# Reading a nanobody interface on a fungal HPt domain

The starting design is a 123-residue nanobody that sits against a helical face of its target, an HPt domain-containing protein from Pezizomycotina.

Target sequence: MDDDEEEREFSKSIVFGFFEQAEQTFEEMKEALDKSDLAALASLGHFLKGSSATLGLTKVKDSCERIQHFGQKKDESGTVDEPDAAVCLKRIRETLKEVKEQYQEVEGVLRKFYA

Starting nanobody: QVQLVESGGGLVQAGGSLRLSCAASGAVSIIKAMTWFRQAPGKEREFVAAVRWIDDKTTYLPSVKGRFTISRDNAKNTVYLQMSSLKPEDTAVYYCGGSTRPNYFFEYFQNYWGQGTQVTVSS

Modelled complex:
Amino acid sequence: MDDDEEEREFSKSIVFGFFEQAEQTFEEMKEALDKSDLAALASLGHFLKGSSATLGLTKVKDSCERIQHFGQKKDESGTVDEPDAAVCLKRIRETLKEVKEQYQEVEGVLRKFYA
Amino acid sequence: QVQLVESGGGLVQAGGSLRLSCAASGAVSIIKAMTWFRQAPGKEREFVAAVRWIDDKTTYLPSVKGRFTISRDNAKNTVYLQMSSLKPEDTAVYYCGGSTRPNYFFEYFQNYWGQGTQVTVSS
Repeated sequence: MDDDEEEREFSKSIVFGFFEQAEQTFEEMKEALDKSDLAALASLGHFLKGSSATLGLTKVKDSCERIQHFGQKKDESGTVDEPDAAVCLKRIRETLKEVKEQYQEVEGVLRKFYA
Repeated sequence: QVQLVESGGGLVQAGGSLRLSCAASGAVSIIKAMTWFRQAPGKEREFVAAVRWIDDKTTYLPSVKGRFTISRDNAKNTVYLQMSSLKPEDTAVYYCGGSTRPNYFFEYFQNYWGQGTQVTVSS
């Protein structure tokens, strides 16, 4: 068996596994927003940031980091407190919309690449 | 809370075989995938093999495919890594990870870790 084919099959498994996880994470973020659960949103943002960073998906990673910061009751930079939970939730809702768009663009490109 | 305990490591000559075990206890019903990672001295922890609970899908690092086999025994809540045709480059501490998500390739997806078991392959 060709090593390049095995490496491509392995990388495809990783990327498609990421798609499955990202979609599950977006659903969990929506559920956490409905419950106003900032701690869960911070954890979910951190989680997806890590996997996005590993795949080099910079826009998705940066948006997930902002979600993490807002869930920690911080501003976008993560260095200034934002004690108003409603403001944090509003910013997360806006950022989730952005990251889903960024994700969908990358998903389309990668699905064509592995088609 | 889930606890994972690895066993079966040891010293073996190149070309030899070992079988690693990872026994899970506690709230094991929340586990969706079990994964073996390994870490050689001075290197980062790397994915080796995994099995997904929902469909028994297995995935292997290409360099071990054909030599290593992951399997599970649901009655014992245990996952095995059968290693054959071992090479010196397989020398590492082998870790078992458990994930509450079906995606398991990255170490940060693991919710639970075992303590590791040393595998040493002499030339």

Residues are numbered sequentially along each chain, without an antibody numbering scheme. Every structure and effect on binding described here comes from computation, not experiment.

The binder's CDR3 loop supplies most of the contacts. Its Phe105, Phe106, Tyr108 and Phe109 spread over the target's Ser13, Ile14, Gln21, Phe47, Gly50, Ser51 and Thr54. Earlier in the loop, Pro102 and Asn103 meet the target's Gln24 and Gln21, while Arg101 pairs with its Glu28. In CDR2, Arg52 forms a salt bridge with the target's Glu20, and the binder's framework residues Phe47, Leu61 and Pro62 gather around the target's Phe10.

Each trial mutates the current lead, the best design so far, and is compared with it.

## The middle of CDR3

Introduced into the starting design, N103G is predicted to be neutral for binding. The binder's Asn103 rests against the target's Gln21, which glycine only grazes, and the binder's Phe106 picks up a contact with the target's Phe18. The asparagine side chain seems to contribute little. The lead is unchanged.

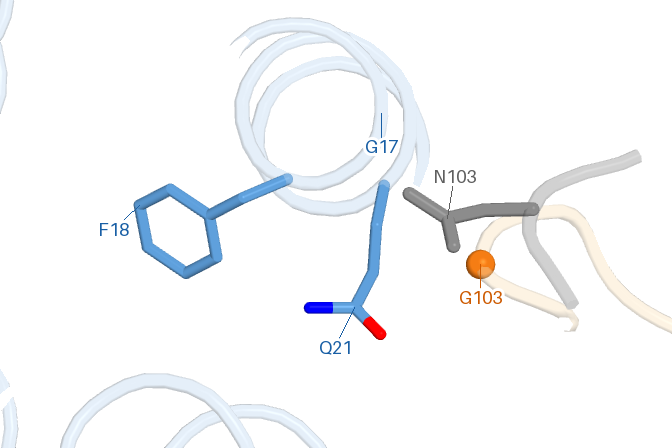
N103G beside the target's Gly17, Phe18 and Gln21, with the old side chain in gray, the new one in orange and target residues in blue. Throughout, dashed lines are the polar contacts of just the one model drawn; the text follows the consensus of the predictions, so the two can differ.

For Y108A, the computed change in binding is negligible. Alanine reaches the target's Gly50 just as tyrosine does, and the binder's Phe106 again gains the target's Phe18. A ring that can be removed so cheaply is probably doing little work. The starting design remains the lead.

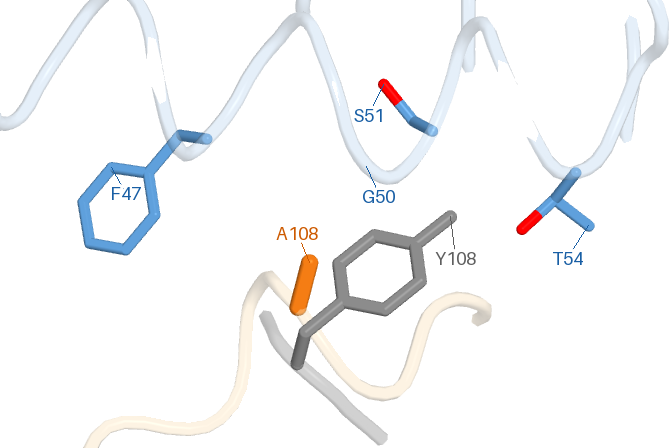
Y108A with the target's Phe47, Gly50, Ser51 and Thr54.

Our model suggests that F105L hinders recognition of the target. The binder's Phe105 lies across the target's Ser13 and Ile14, but the leucine version cannot be placed reliably, so there are no new contacts to compare. The broad ring may provide a fit that a smaller, branched side chain cannot. Phe105 stays.

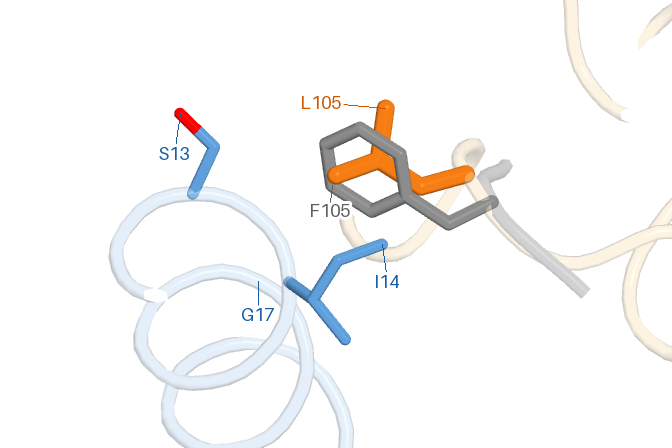
F105L with the target's Ser13, Ile14 and Gly17.

## CDR3 positions 101 to 103 and their neighbors

Placed in the starting design, P102L is a large predicted improvement. The binder's Pro102 touches the target's Gln24, whereas leucine lies against Glu20 and Gln21 and makes a backbone hydrogen bond to Gln21. Proline restricts the backbone and has no amide hydrogen to donate, so replacing it may let the loop settle more favorably.

Nearby, the binder's Asn103 leaves Gln21 to touch the target's Phe47 and hydrogen bond with Ser51, and the binder's Tyr108 comes away from Gly50. This variant becomes the current lead.

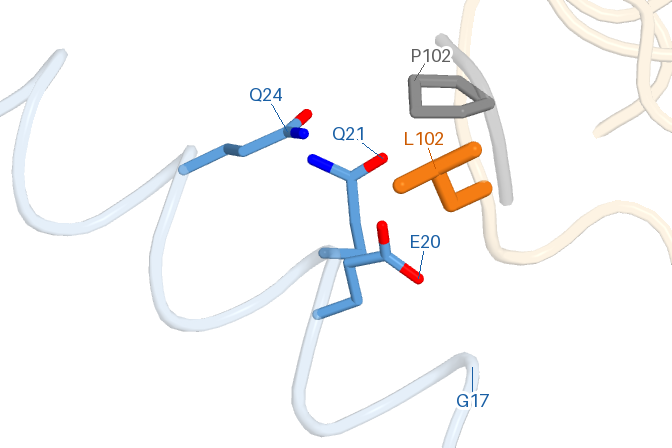
P102L with the target's Gly17, Glu20, Gln21 and Gln24.

With R101N, predicted binding increases. In the current lead, Arg101 touches the target's Gln21 and Phe47 and forms the salt bridge with Glu28. Asparagine keeps only the Phe47 contact, while the binder's Asn103 moves back from Phe47 to Gln21.

The contacts do not readily explain the gain, though an exposed salt bridge can be worth little once the cost of ordering a long side chain is paid. R101N joins P102L in the lead.

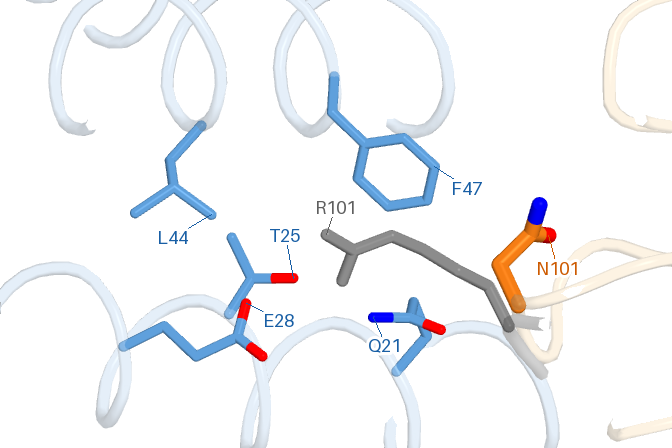
R101N with the target's Gln21, Thr25, Glu28, Leu44 and Phe47.

Our model suggests that N103F and Y108E together enhance recognition. Where Asn103 touches only the target's Gln21, phenylalanine reaches Ile14, Phe18, Ser51, Thr54 and Leu55, a largely nonpolar patch well suited to an aromatic ring. The binder's Tyr108 by now only brushes the target's His46, and glutamate finds no lasting partner. The binder's Phe105 also loses a contact it has in the lead with the target's Phe10.

The new packing at 103 is a plausible source of the gain, but neither mutation is tested alone. Both are carried forward.

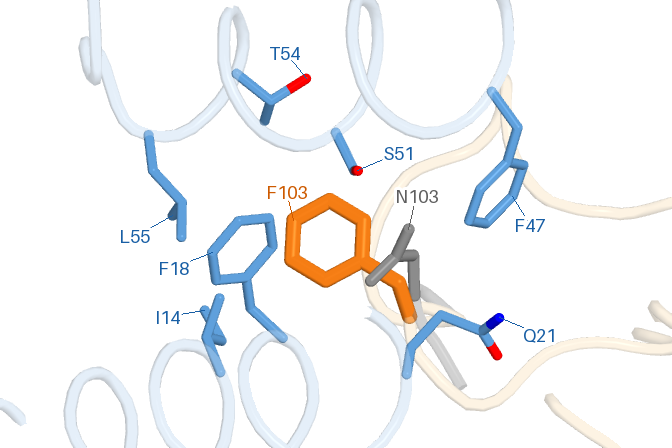
N103F with the target's Ile14, Phe18, Gln21, Phe47, Ser51, Thr54 and Leu55.

## CDR3 against the target's Phe47, Ile14 and Thr54

Introduced together, N101I and F106I are a large setback for predicted binding. Isoleucine at 101 trades the target's Phe47 for Gln21. At 106, phenylalanine covers the target's Ile14 and Thr54, while isoleucine manages only a glancing contact with Thr54.

The binder's Phe103 gains Gln21 but loses Leu55. Farther off, its Leu61 leaves the target's Phe10, and the lead's salt bridge from Lys65 to the target's Glu6 disappears. The pose seems broadly disturbed, and the cost cannot be divided between the mutations. Neither is kept.

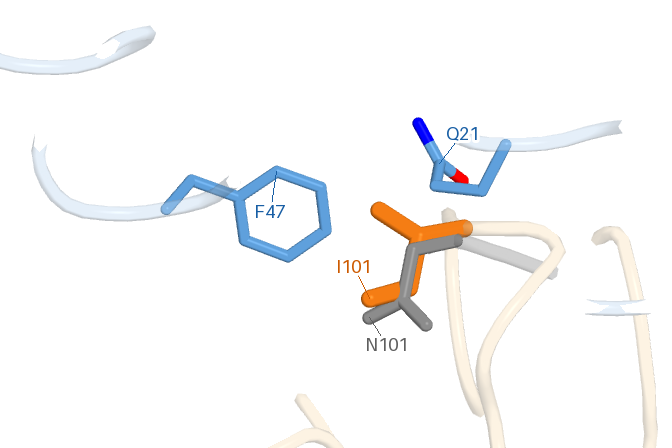
N101I with the target's Gln21 and Phe47.

For N101S, the modelled effect on binding is close to none. Serine keeps asparagine's contact with the target's Phe47 and adds Gln21, while the binder's Phe103 loses the target's Ile14. Either small polar side chain appears to serve here, and the lead retains Asn101.

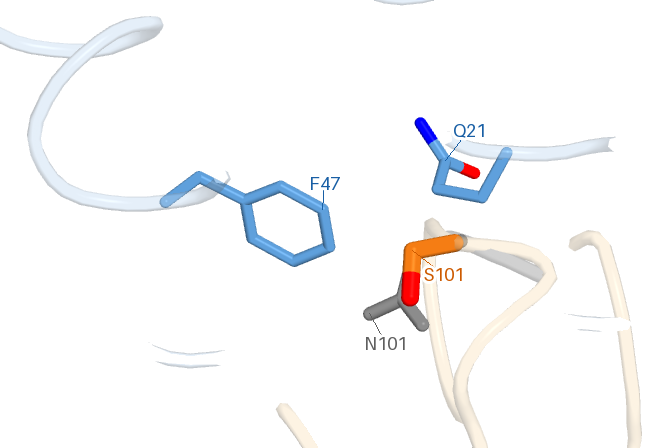
N101S with the target's Gln21 and Phe47.

Our model suggests that F106Y leaves recognition about the same. Tyrosine covers the target's Ile14 and Thr54 just as phenylalanine does. The ring is preserved, and the added hydroxyl brings no evident benefit or penalty. The lead keeps Phe106.

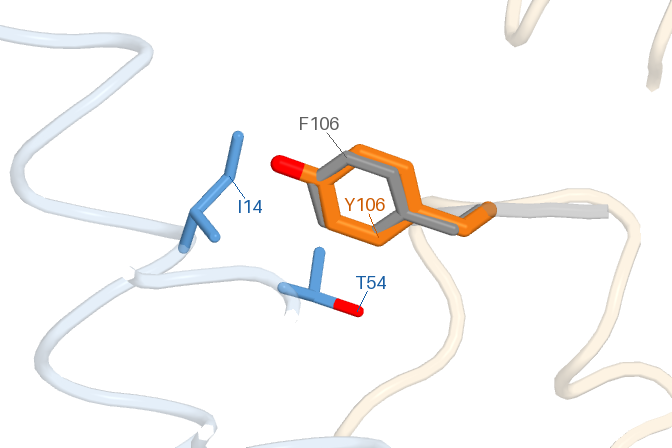
F106Y with the target's Ile14 and Thr54.

In the current lead, the pair F105W and F106V is predicted to weaken binding greatly. Tryptophan at 105 gives up the target's Ser13, keeps Ile14, adds Gly17 and Phe18, and hydrogen bonds to Thr54. Valine at 106 holds Thr54 but loses Ile14.

Elsewhere, the binder's Phe103 exchanges Ile14 for Gln21, Leu61 leaves Phe10, Thr59 meets Ser13, and Lys65 switches from the target's Glu6 to Glu9. The bulkier tryptophan may displace its neighbors, the valine may be too small, or both. Extra contacts at one position do not guarantee a better interface, and the pair is dropped.

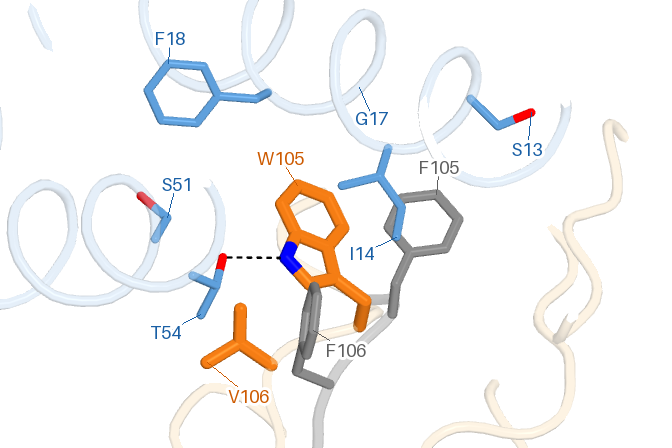
F105W and F106V with the target's Ser13, Ile14, Gly17, Phe18, Ser51 and Thr54.

## CDR2 and the target's Glu20

With R52H, predicted binding decreases. The binder's Arg52 forms a salt bridge with the target's Glu20, which the shorter, mostly uncharged histidine scarcely reaches. The binder's Asn101 also gains Gln21, and Phe103 loses Ile14. Unlike the charge pair at 101, this one seems worth having, and Arg52 stays.

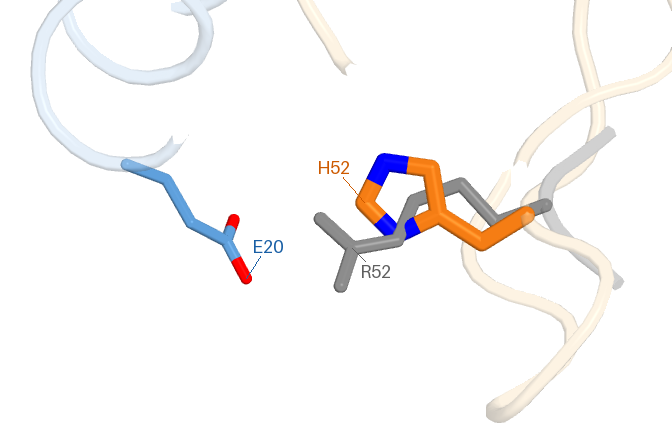
R52H with the target's Glu20.

## Along the CDR3 contact surface

Our model suggests that F106L severely hinders recognition. Leucine keeps the target's Thr54 but loses Ile14, with no other contact changes. This mutation isolates position 106 and shows that being hydrophobic is not enough. Since tyrosine is tolerated, the likely requirement is a ring that spans both target residues. The lead is unchanged.

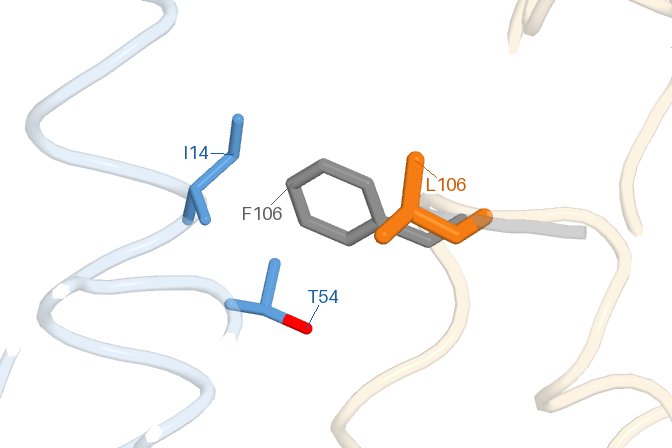
F106L with the target's Ile14 and Thr54.

Introduced into the lead, F109I is a major setback for computed binding. The binder's Phe109 lies over the target's Phe47, Gly50 and Ser51, while isoleucine loses Phe47 and only skims the other two. Glycine leaves an open spot on a helix that a flat ring can cover closely, and a branched side chain probably cannot match that fit. New contacts from the binder's Asn101 and Phe103 to the target's Gln21 do not compensate, so Phe109 remains.

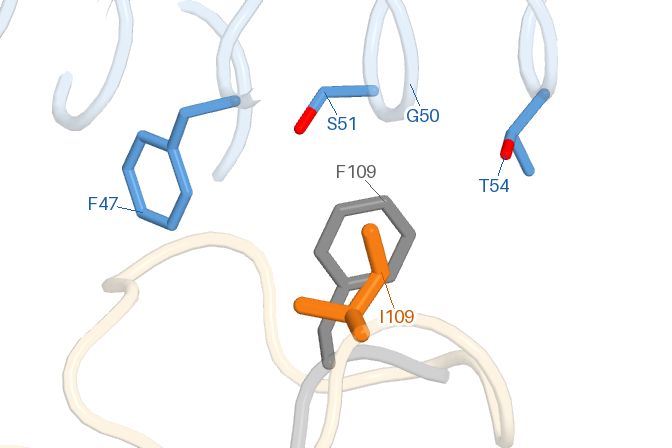
F109I with the target's Phe47, Gly50, Ser51 and Thr54.

For N101F combined with F106I, the predicted change in binding is a decrease. Phenylalanine at 101 keeps the target's Phe47 and adds Gln21. Isoleucine at 106 again loses Ile14, making only faint contact with Gly50 and Thr54.

The binder's Phe103 gains Gly17 and a backbone hydrogen bond to Gln21, and Lys65 pairs with Glu9, but the lead's hydrogen bond from Lys32 to the target's Gln24 is lost. The setback is smaller than with N101I and F106I, which suggests that phenylalanine suits 101 better than isoleucine in that setting. Neither mutation is adopted.

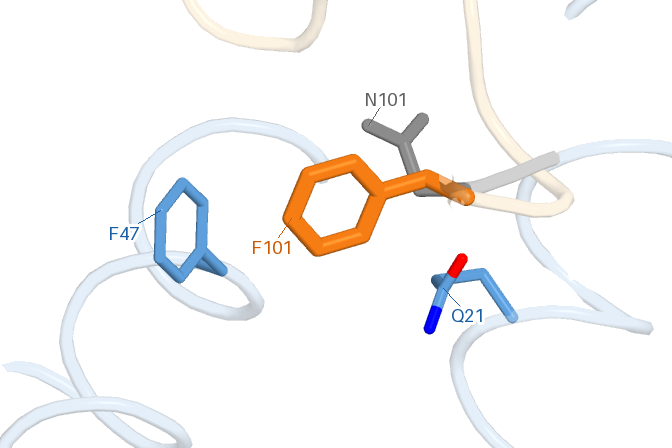
N101F with the target's Gln21 and Phe47.

Our model suggests that F103Y with F106R impairs recognition. Tyrosine at 103 retains most of phenylalanine's packing, adds the target's Gln21 and meets Thr54 through a hydrogen bond. Arginine at 106 touches Thr54 but not Ile14. The binder's Asn101 gains Gln21, and Phe109 gains Thr54.

The loss fits the pattern of every nonaromatic replacement at 106, although the tyrosine's own effect is unknown. The lead stands.

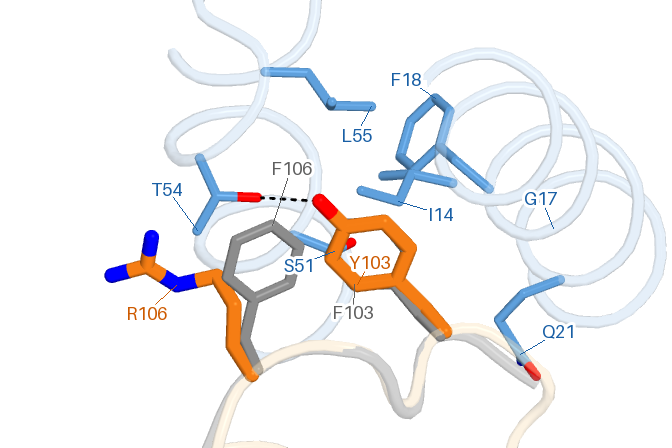
F103Y and F106R with the target's Ile14, Gly17, Phe18, Gln21, Ser51, Thr54 and Leu55.

Placed in the current lead, L102Y is predicted to be neutral. Tyrosine reproduces leucine's packing on the target's Glu20 and Gln21 and its backbone hydrogen bond to Gln21. The binder's Asn101 gains Gln21, while Lys32 loses its bond to Gln24. The shared backbone interaction may matter more here than the exact side chain. Leu102 is retained.

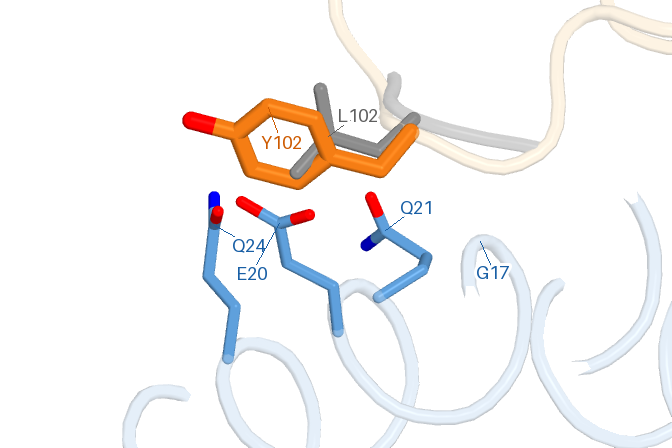
L102Y with the target's Gly17, Glu20, Gln21 and Gln24.

## The whole interface

The best design overall carries R101N, P102L, N103F and Y108E. Its interface is modelled with confidence, and it is predicted to bind far better than the starting design.

Final nanobody: QVQLVESGGGLVQAGGSLRLSCAASGAVSIIKAMTWFRQAPGKEREFVAAVRWIDDKTTYLPSVKGRFTISRDNAKNTVYLQMSSLKPEDTAVYYCGGSTNLFYFFEEFQNYWGQGTQVTVSS

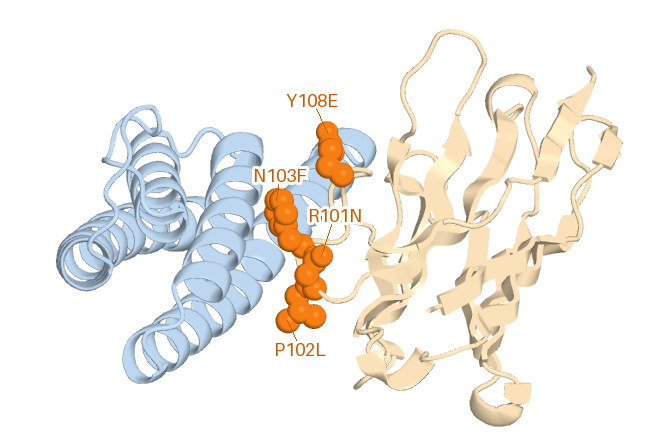
The whole final complex, with the target in pale blue, the binder in pale orange and the side chains that differ from the start as orange spheres.

The predictions favor a cluster of aromatic rings in CDR3. The binder's Phe103 covers the patch around the target's Phe18 and Leu55, and Phe105 lies on Ser13 and Ile14. Phenylalanine or tyrosine at 106 spans the target's Ile14 and Thr54, while Phe109 covers its Phe47, Gly50 and Ser51.

Around that cluster, they favor a small polar residue over arginine at 101, leucine or tyrosine at 102 with a backbone hydrogen bond to the target's Gln21, and arginine at 52 to pair with Glu20. Position 108 appears to need no ring. The framework contacts around the target's Phe10 and Glu6 are part of the final pose, though no trial mutates them.

The choices to avoid, by these predictions, are proline at 102, histidine at 52 and, above all, branched aliphatic side chains in place of the rings at 105, 106 and 109.